# Substitutions in a minibinder against a Fusobacterium protein

## The starting design

The starting design was a helical minibinder of 75 residues, modelled against a pyridoxamine 5'-phosphate oxidase-like domain-containing protein from Fusobacterium. All structures and outcomes were computed, not measured, and real binding may differ.

Target sequence: MDLLKEFHKIMEEQSDIALATSVNDIPNVRIVSFYFCSDENILYFGTFKDEVKTKEFEKNNKVSFTTIPKESEEFARTNCGIVKKSNLPMSDFKQVICEKVPGYKEIIDNFEEKLVLYEISFKEVAITINYDEYKIVL

Starting binder: MKKKFDSEEDEEAREEKKELIKAAKAAIAKSGNSSSIREYLKDYLDELEKALVNNISLEDLKKFIGLILKLLANE

The predicted pose of the binder on its target:
Amino acid sequence: MDLLKEFHKIMEEQSDIALATSVNDIPNVRIVSFYFCSDENILYFGTFKDEVKTKEFEKNNKVSFTTIPKESEEFARTNCGIVKKSNLPMSDFKQVICEKVPGYKEIIDNFEEKLVLYEISFKEVAITINYDEYKIVL
Amino acid sequence: MKKKFDSEEDEEAREEKKELIKAAKAAIAKSGNSSSIREYLKDYLDELEKALVNNISLEDLKKFIGLILKLLANE
């Protein structure tokens, strides 16, 4: 089994993560749609500017996530994510996210100036396949 | 009156879209304090309701609304 290939397959096929933050020992969590670049092992997501979550990232850039499977029992999770504002142009994100998440084109077309992009890097990830968990160092 | 059968189905679909937009506006208002983005979205949805009923499928409208609410989640 090629674990890296299985990880990349999960990240290509799934489109949502539950993204956890914490500030002063108070946790928070929400769902975001994402694009994953397998060449970089970087997760990209958009959000509205000047919301609570963007302030949370500024105070503590350590995050955790799990992907949210829809039609499988396979998922990827990490507790060592580092989130930062992305330099990826919104036009580049639009090209990749619209294929993955139907309807996102209209979000960007209507709200581009109110959106900001973030990216998450992580040194390791755990994947679950056929009820077994495997750890991958990236 | 060729449109009579299509008109009832079109009217039902149009009403479902309007109810979805109304529910979205209520969810935006309910989920937090007024903010500039939340007020902008309410105005946008008002204009969308006036213009939209024939230009987008119900399925596509559900996806669009769902993404807006996801982007707002976490206040």

The binder's second helix laid Ile37, Tyr40, Leu41 and Tyr44 across a surface formed by target Phe48, Asn110, Phe111 and Lys114. From its third helix, Phe64, Leu67, Ile68 and Leu71 gathered around target Ile107, while Lys70 formed a salt bridge with target Asp16. Its C-terminal tail lay near target Arg30, Glu51 and Lys53.

Each variant was compared with the parent sequence, the best design up to that point. All substitutions were in the binder.

## p.Leu41Ile and p.Lys63Arg

The variant with p.Leu41Ile and p.Lys63Arg was predicted to keep roughly the parent's affinity, and was not retained. Ile41 covered target Phe48 and Phe111 as its isomer leucine had. Arg63 rested more fully on target Pro102, without evident benefit.

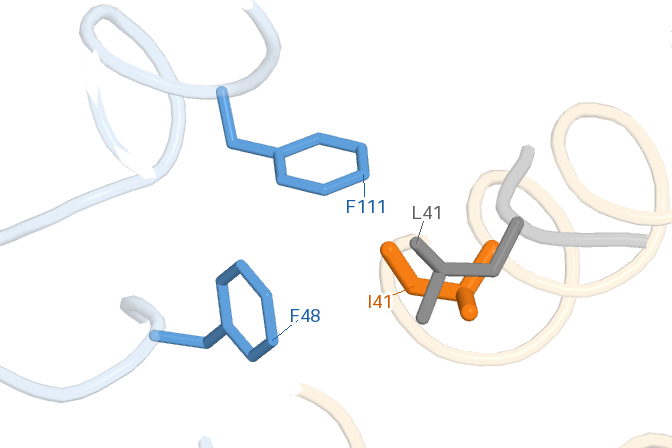
p.Leu41Ile beside target Phe48 and Phe111, with the old side chain gray, the new one orange and target residues blue. Each close-up shows one of several predicted models, with close polar atoms joined by dashes; the text counts only contacts that most of the models share.

## p.Phe64Trp and p.Asn74Arg

In modelled binding, p.Phe64Trp with p.Asn74Arg left the advantage with the parent. Phe64 had packed against target Glu106, Ile107 and Phe111, whereas the bulkier tryptophan only grazed that helix. Arg74 gave up asparagine's hydrogen bonds to target Asn28 and Arg30. Either loss could have mattered.

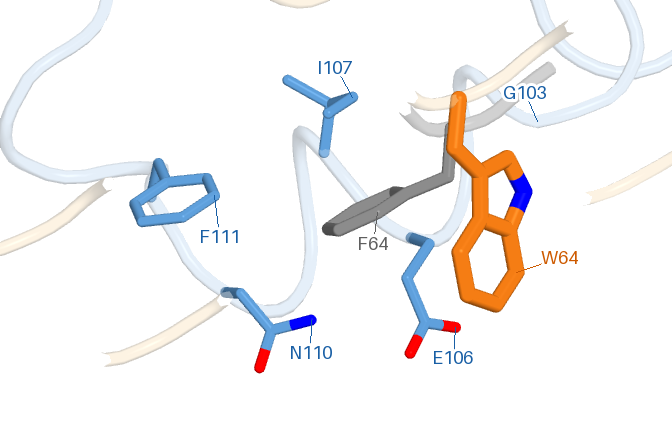
p.Phe64Trp near target Glu106, Ile107 and Phe111.

## p.Tyr40Lys and p.Leu71Glu

With p.Tyr40Lys and p.Leu71Glu, predicted binding dropped sharply, and no reliable placement emerged. Tyr40 had lain against target Phe111 and Lys114, and Leu71 among Thr47, Phe48, Ile107 and Leu115. Charges were probably costly to bury in these largely nonpolar surroundings.

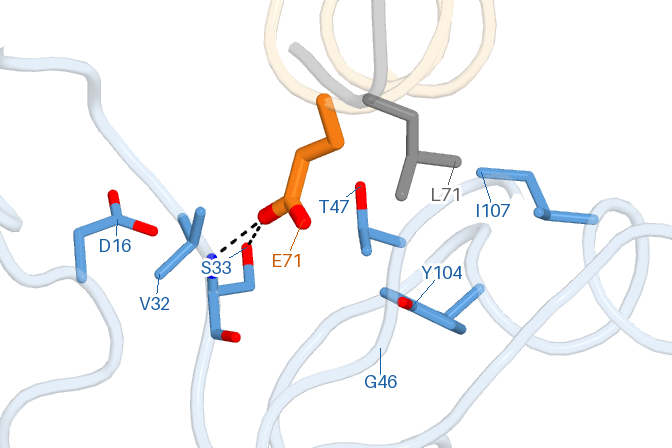
p.Leu71Glu near target Thr47, Tyr104 and Ile107.

## p.Tyr40Met and p.Lys63Asn

Introducing p.Tyr40Met and p.Lys63Asn improved predicted binding, and this variant became the parent sequence. Met40 kept tyrosine's contacts with target Phe111 and Lys114, its flexible chain perhaps fitting them more easily. Asn63 settled on target Pro102, and binder Asn33 gained a hydrogen bond to target Glu51, although some third-helix contacts lapsed.

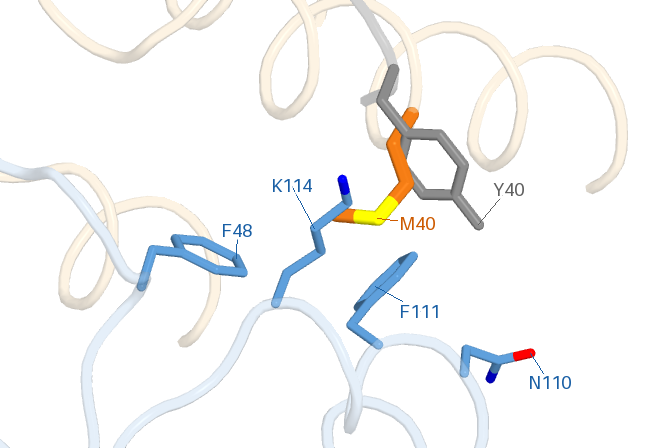
p.Tyr40Met beside target Phe48, Phe111 and Lys114.

## p.Ser34Thr and p.Leu67Val

The binder with p.Ser34Thr and p.Leu67Val was expected to bind less avidly than the parent. Position 34 made no lasting contact in either form. Leu67 had nestled among target Val101, Gly103, Tyr104 and Ile107, but the binder now docked differently, with Val67 against Asn110 and Phe111. Valine may have been too short for the original site.

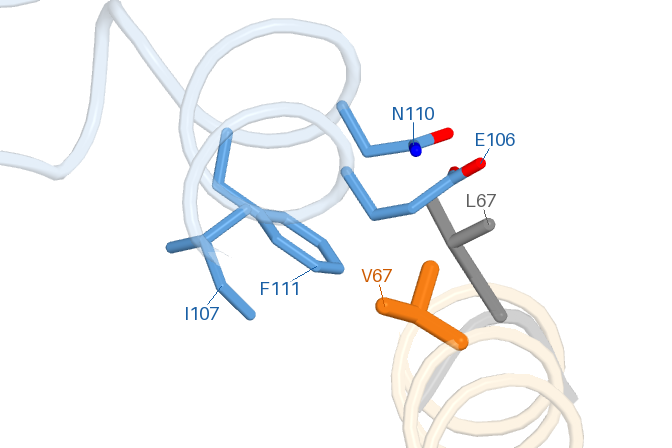
p.Leu67Val near target Asn110 and Phe111, with the old binder superposed on the new pose.

## p.Asn74Gly and p.Glu75Gln

By the model's reckoning, p.Asn74Gly with p.Glu75Gln gave about as good a binder as the parent, which was kept. Asn74's hydrogen bond to target Asn28 and both residues' packing on target Val52 gave way to glancing contacts. The tail apparently contributed little in this background.

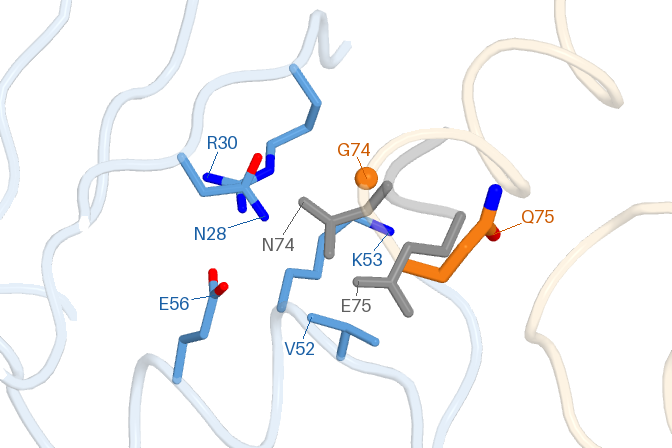
p.Asn74Gly and p.Glu75Gln near target Asn28, Arg30, Val52 and Lys53.

## p.Phe64Ile and p.Leu72Val

The variant with p.Phe64Ile and p.Leu72Val was predicted to gain considerable affinity, and became the parent sequence. Ile64 kept target Glu106 but relinquished Ile107 and Phe111, while Val72 only brushed target Phe48, against which leucine had packed. Smaller side chains may have eased crowding, but the contacts themselves did not explain the gain.

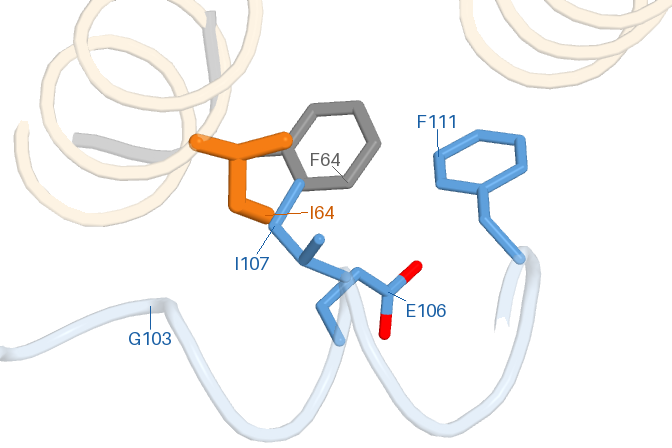
p.Phe64Ile near target Glu106, Ile107 and Phe111.

## p.Leu41Trp and p.Tyr44Met

Against p.Leu41Trp with p.Tyr44Met, the parent held a large advantage in modelled binding. The variant could not be placed with confidence. Tryptophan may have crowded target Phe48 and Phe111, and methionine lacked the ring and hydroxyl with which Tyr44 had covered target Asn110 and Phe111 and hydrogen-bonded to Glu106.

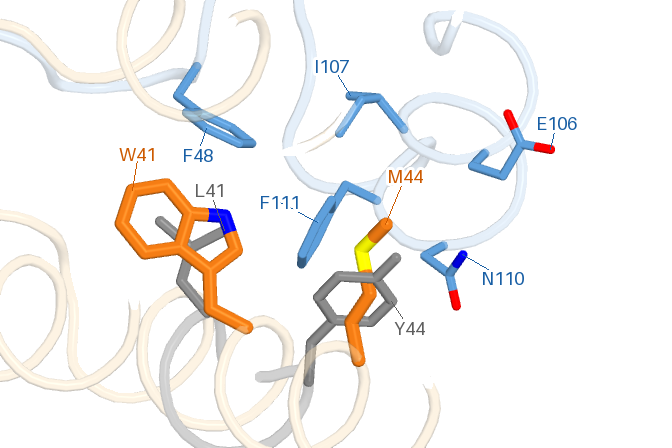
p.Tyr44Met and p.Leu41Trp near target Phe48, Glu106 and Phe111.

## p.Leu41His and p.Ile64Arg

Predicted binding fell steeply with p.Leu41His and p.Ile64Arg. The more polar His41 kept target Phe48 but lost Phe111. Arg64 lay against target Glu106 without forming a salt bridge, and binder Tyr44 lost its hold on that glutamate.

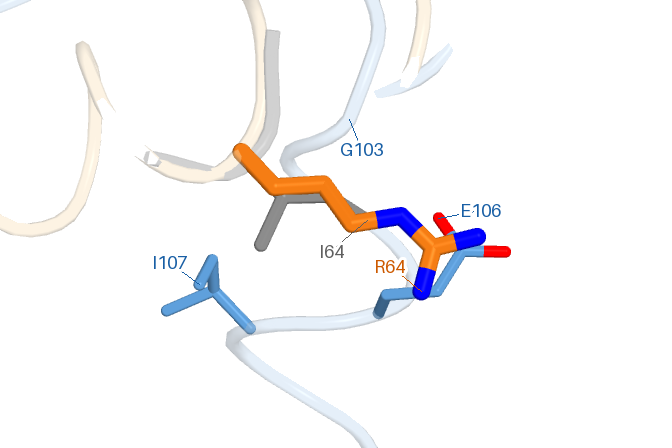
p.Ile64Arg near target Gly103, Glu106 and Ile107.

## p.Met40Phe and p.Glu75Gln

Introducing p.Met40Phe and p.Glu75Gln brought a decline in predicted binding. Phe40 met target Phe111 and Lys114 as methionine had, though a rigid ring may have fitted less well. Gln75 removed a negative charge near target Glu51 but loosened the packing on Val52.

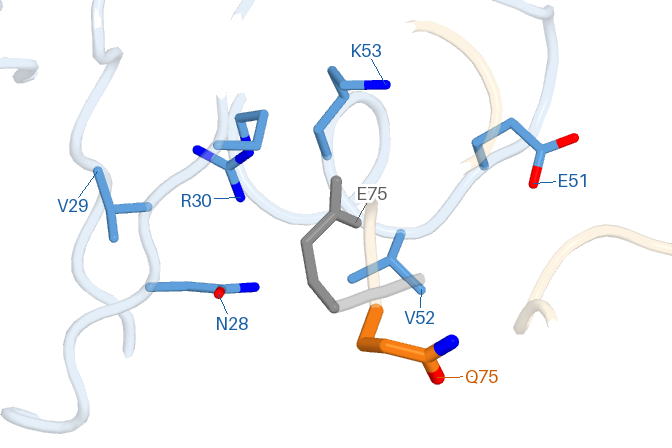
p.Glu75Gln near target Asn28, Glu51 and Val52.

## p.Ser34Asn and p.Leu71Trp

The binder with p.Ser34Asn and p.Leu71Trp was expected to bind far less avidly than the parent. Asn34 skimmed target Asp50 and Glu51. Trp71 reached beyond leucine's partners, target Thr47 and Phe48, to Gly46, Tyr104, Ile107 and Leu115. This wider contact may have reflected overfilling of the site.

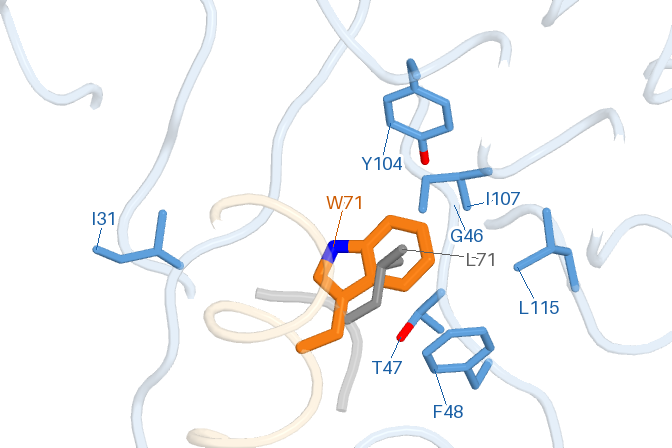
p.Leu71Trp among target Thr47, Phe48, Tyr104 and Leu115.

## p.Ile64Thr and p.Leu71Tyr

The model judged the variant with p.Ile64Thr and p.Leu71Tyr a weaker binder than the parent. Thr64 still touched target Glu106. Tyr71 lost target Thr47 but hydrogen-bonded to Tyr104 and the Gly46 backbone. These bonds perhaps failed to repay the burial of a large, polar side chain.

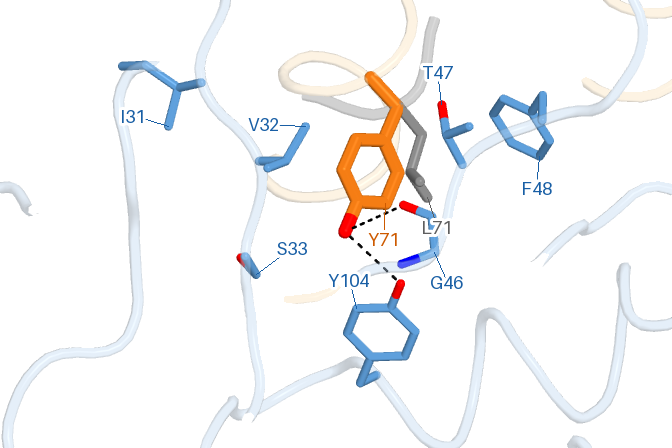
p.Leu71Tyr near target Val32, Gly46, Phe48 and Tyr104.

## p.Leu41Phe and p.Tyr44Lys

The variant with p.Leu41Phe and p.Tyr44Lys was predicted to lose much of its affinity, and no dependable complex was obtained. Again, a ring replaced the leucine facing target Phe48 and Phe111 while tyrosine's bond to target Glu106 was removed, so the two effects remained inseparable.

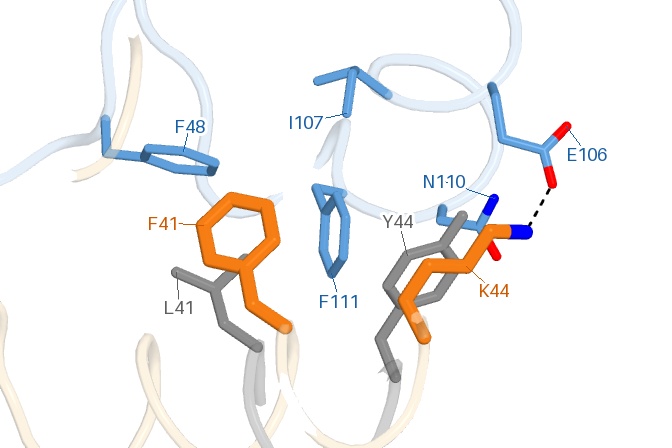
p.Tyr44Lys and p.Leu41Phe near target Phe48, Glu106 and Phe111.

## p.Asn63Met and p.Leu67Tyr

For p.Asn63Met with p.Leu67Tyr, modelled binding strongly favored the parent. The binder adopted another pose, with Met63 away from target Pro102 and Tyr67 against target Phe111. Tyrosine may have suited leucine's site beside target Gly103 poorly.

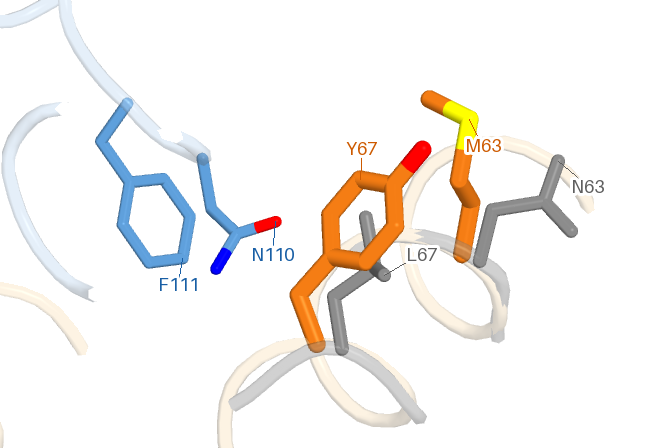
p.Leu67Tyr and p.Asn63Met with target Asn110 and Phe111, the old binder superposed on the new pose.

## p.Lys70Ser and p.Val72Ala

With p.Lys70Ser and p.Val72Ala, computed binding dropped markedly. The binder docked differently, and neither new residue held the target. Losing Lys70's salt bridge to target Asp16 and packing on Ile31 seemed the likelier cause, since Val72 had made only slight contact.

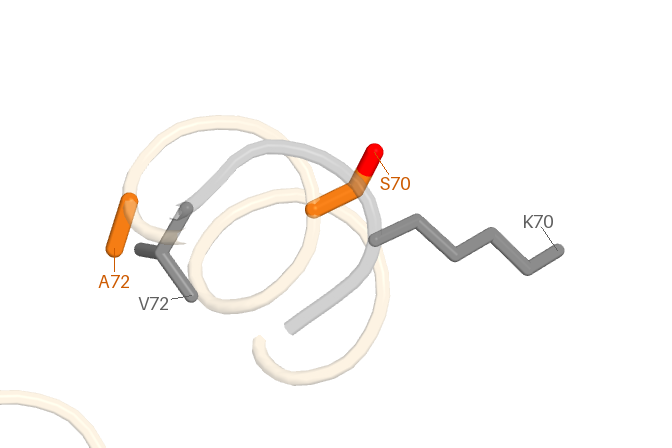
p.Lys70Ser and p.Val72Ala, with the old binder superposed on the new pose and no target residue close enough to draw.

## p.Asn33Ala and p.Leu58Val

Introducing p.Asn33Ala and p.Leu58Val improved predicted binding, and the variant became the parent sequence. Ala33 only grazed target Glu51, much as asparagine had, and position 58 stayed outside the interface. However, binder Ser34 now hydrogen-bonded to Glu51 through both backbone and side chain, and binder Ile37 packed against it, suggesting an indirect benefit.

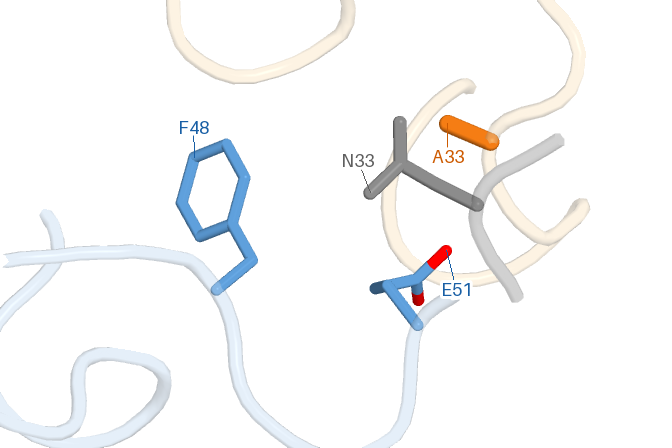
p.Asn33Ala near target Phe48 and Glu51.

## p.Ala33Gly and p.Leu71Val

The binder with p.Ala33Gly and p.Leu71Val was expected to bind much less avidly than the parent. Val71 still touched target Thr47 and Phe48 but lost the backbone hydrogen bond to Lys53. Binder Ser34 and Ile37 also released target Glu51, possibly because glycine loosened the loop.

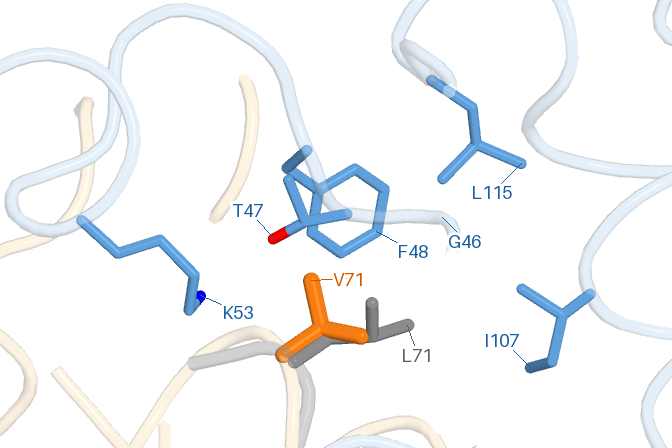
p.Leu71Val near target Thr47, Phe48 and Lys53.

## p.Asn74Gly and p.Glu75Gln in the current parent

By the model's reckoning, p.Asn74Gly with p.Glu75Gln now gave a far weaker binder. In this parent, Asn74 packed on target Arg30, and Glu75 formed a salt bridge with target Lys53 and hydrogen bonds to the Val52 and Lys53 backbone. These vanished as the pose shifted, as did Ser34's bonds to target Glu51. The previously neutral pair had apparently become costly once the tail was anchored.

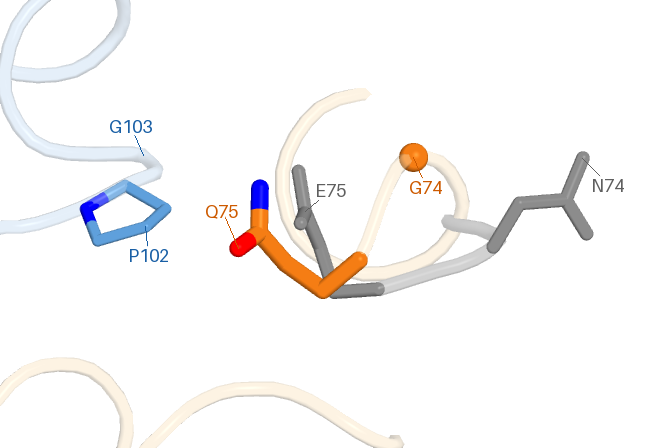
p.Glu75Gln and p.Asn74Gly with target Pro102 and Gly103, the old binder superposed on the new pose.

## p.Leu67Phe and p.Glu75Ala

The variant with p.Leu67Phe and p.Glu75Ala was predicted to lose considerable affinity. Phe67 retained leucine's partners, but Ala75 could not form the salt bridge with target Lys53. New tail hydrogen bonds evidently did not compensate, and the binder's loop again released target Glu51.

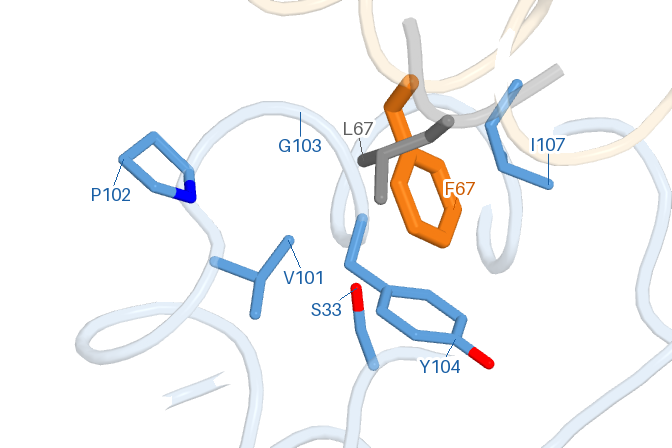
p.Leu67Phe among target Val101, Gly103, Tyr104 and Ile107.

## The resulting design

The best design carried p.Asn33Ala, p.Tyr40Met, p.Leu58Val, p.Lys63Asn, p.Phe64Ile and p.Leu72Val. It was predicted to bind far better than the starting design, through a confidently modelled interface.

Final binder: MKKKFDSEEDEEAREEKKELIKAAKAAIAKSGASSSIREMLKDYLDELEKALVNNISVEDLKNIIGLILKLVANE

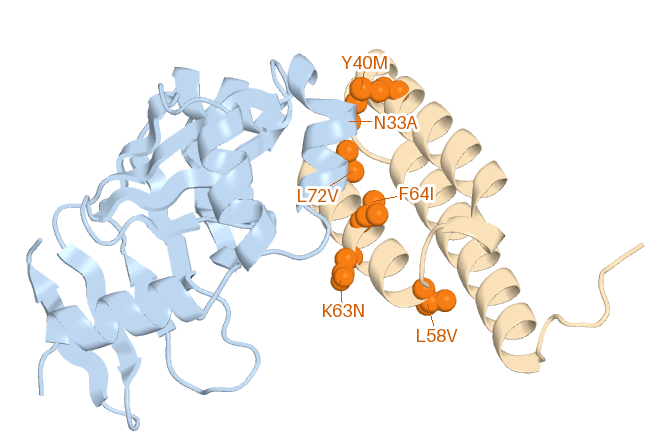
The final complex, with the target pale blue, the binder pale orange and side chains differing from the start as orange spheres.

## What the target wanted from a binder

Because substitutions came in pairs, preferences at single positions remained inferences. The predictions favored a mostly aliphatic core: Ile37, Met40 and Leu41 over target Phe48 and Phe111, Leu67 beside target Gly103 and Tyr104, and Leu71 against target Thr47 and Phe48. Isoleucine appeared acceptable at 41, whereas every replacement at 67 or 71, larger or smaller, accompanied weaker predicted binding. Compact residues were favored at 63, 64 and 72, namely asparagine, isoleucine and valine.

Around this core, the predictions favored keeping the binder's polar anchors: Tyr44 to target Glu106, Lys70 to target Asp16, Ser34 to target Glu51 with alanine at 33, and Glu75 to target Lys53. They argued against rings at 41, 67 and 71, charges in the core, and removing the terminal glutamate once it had found a partner.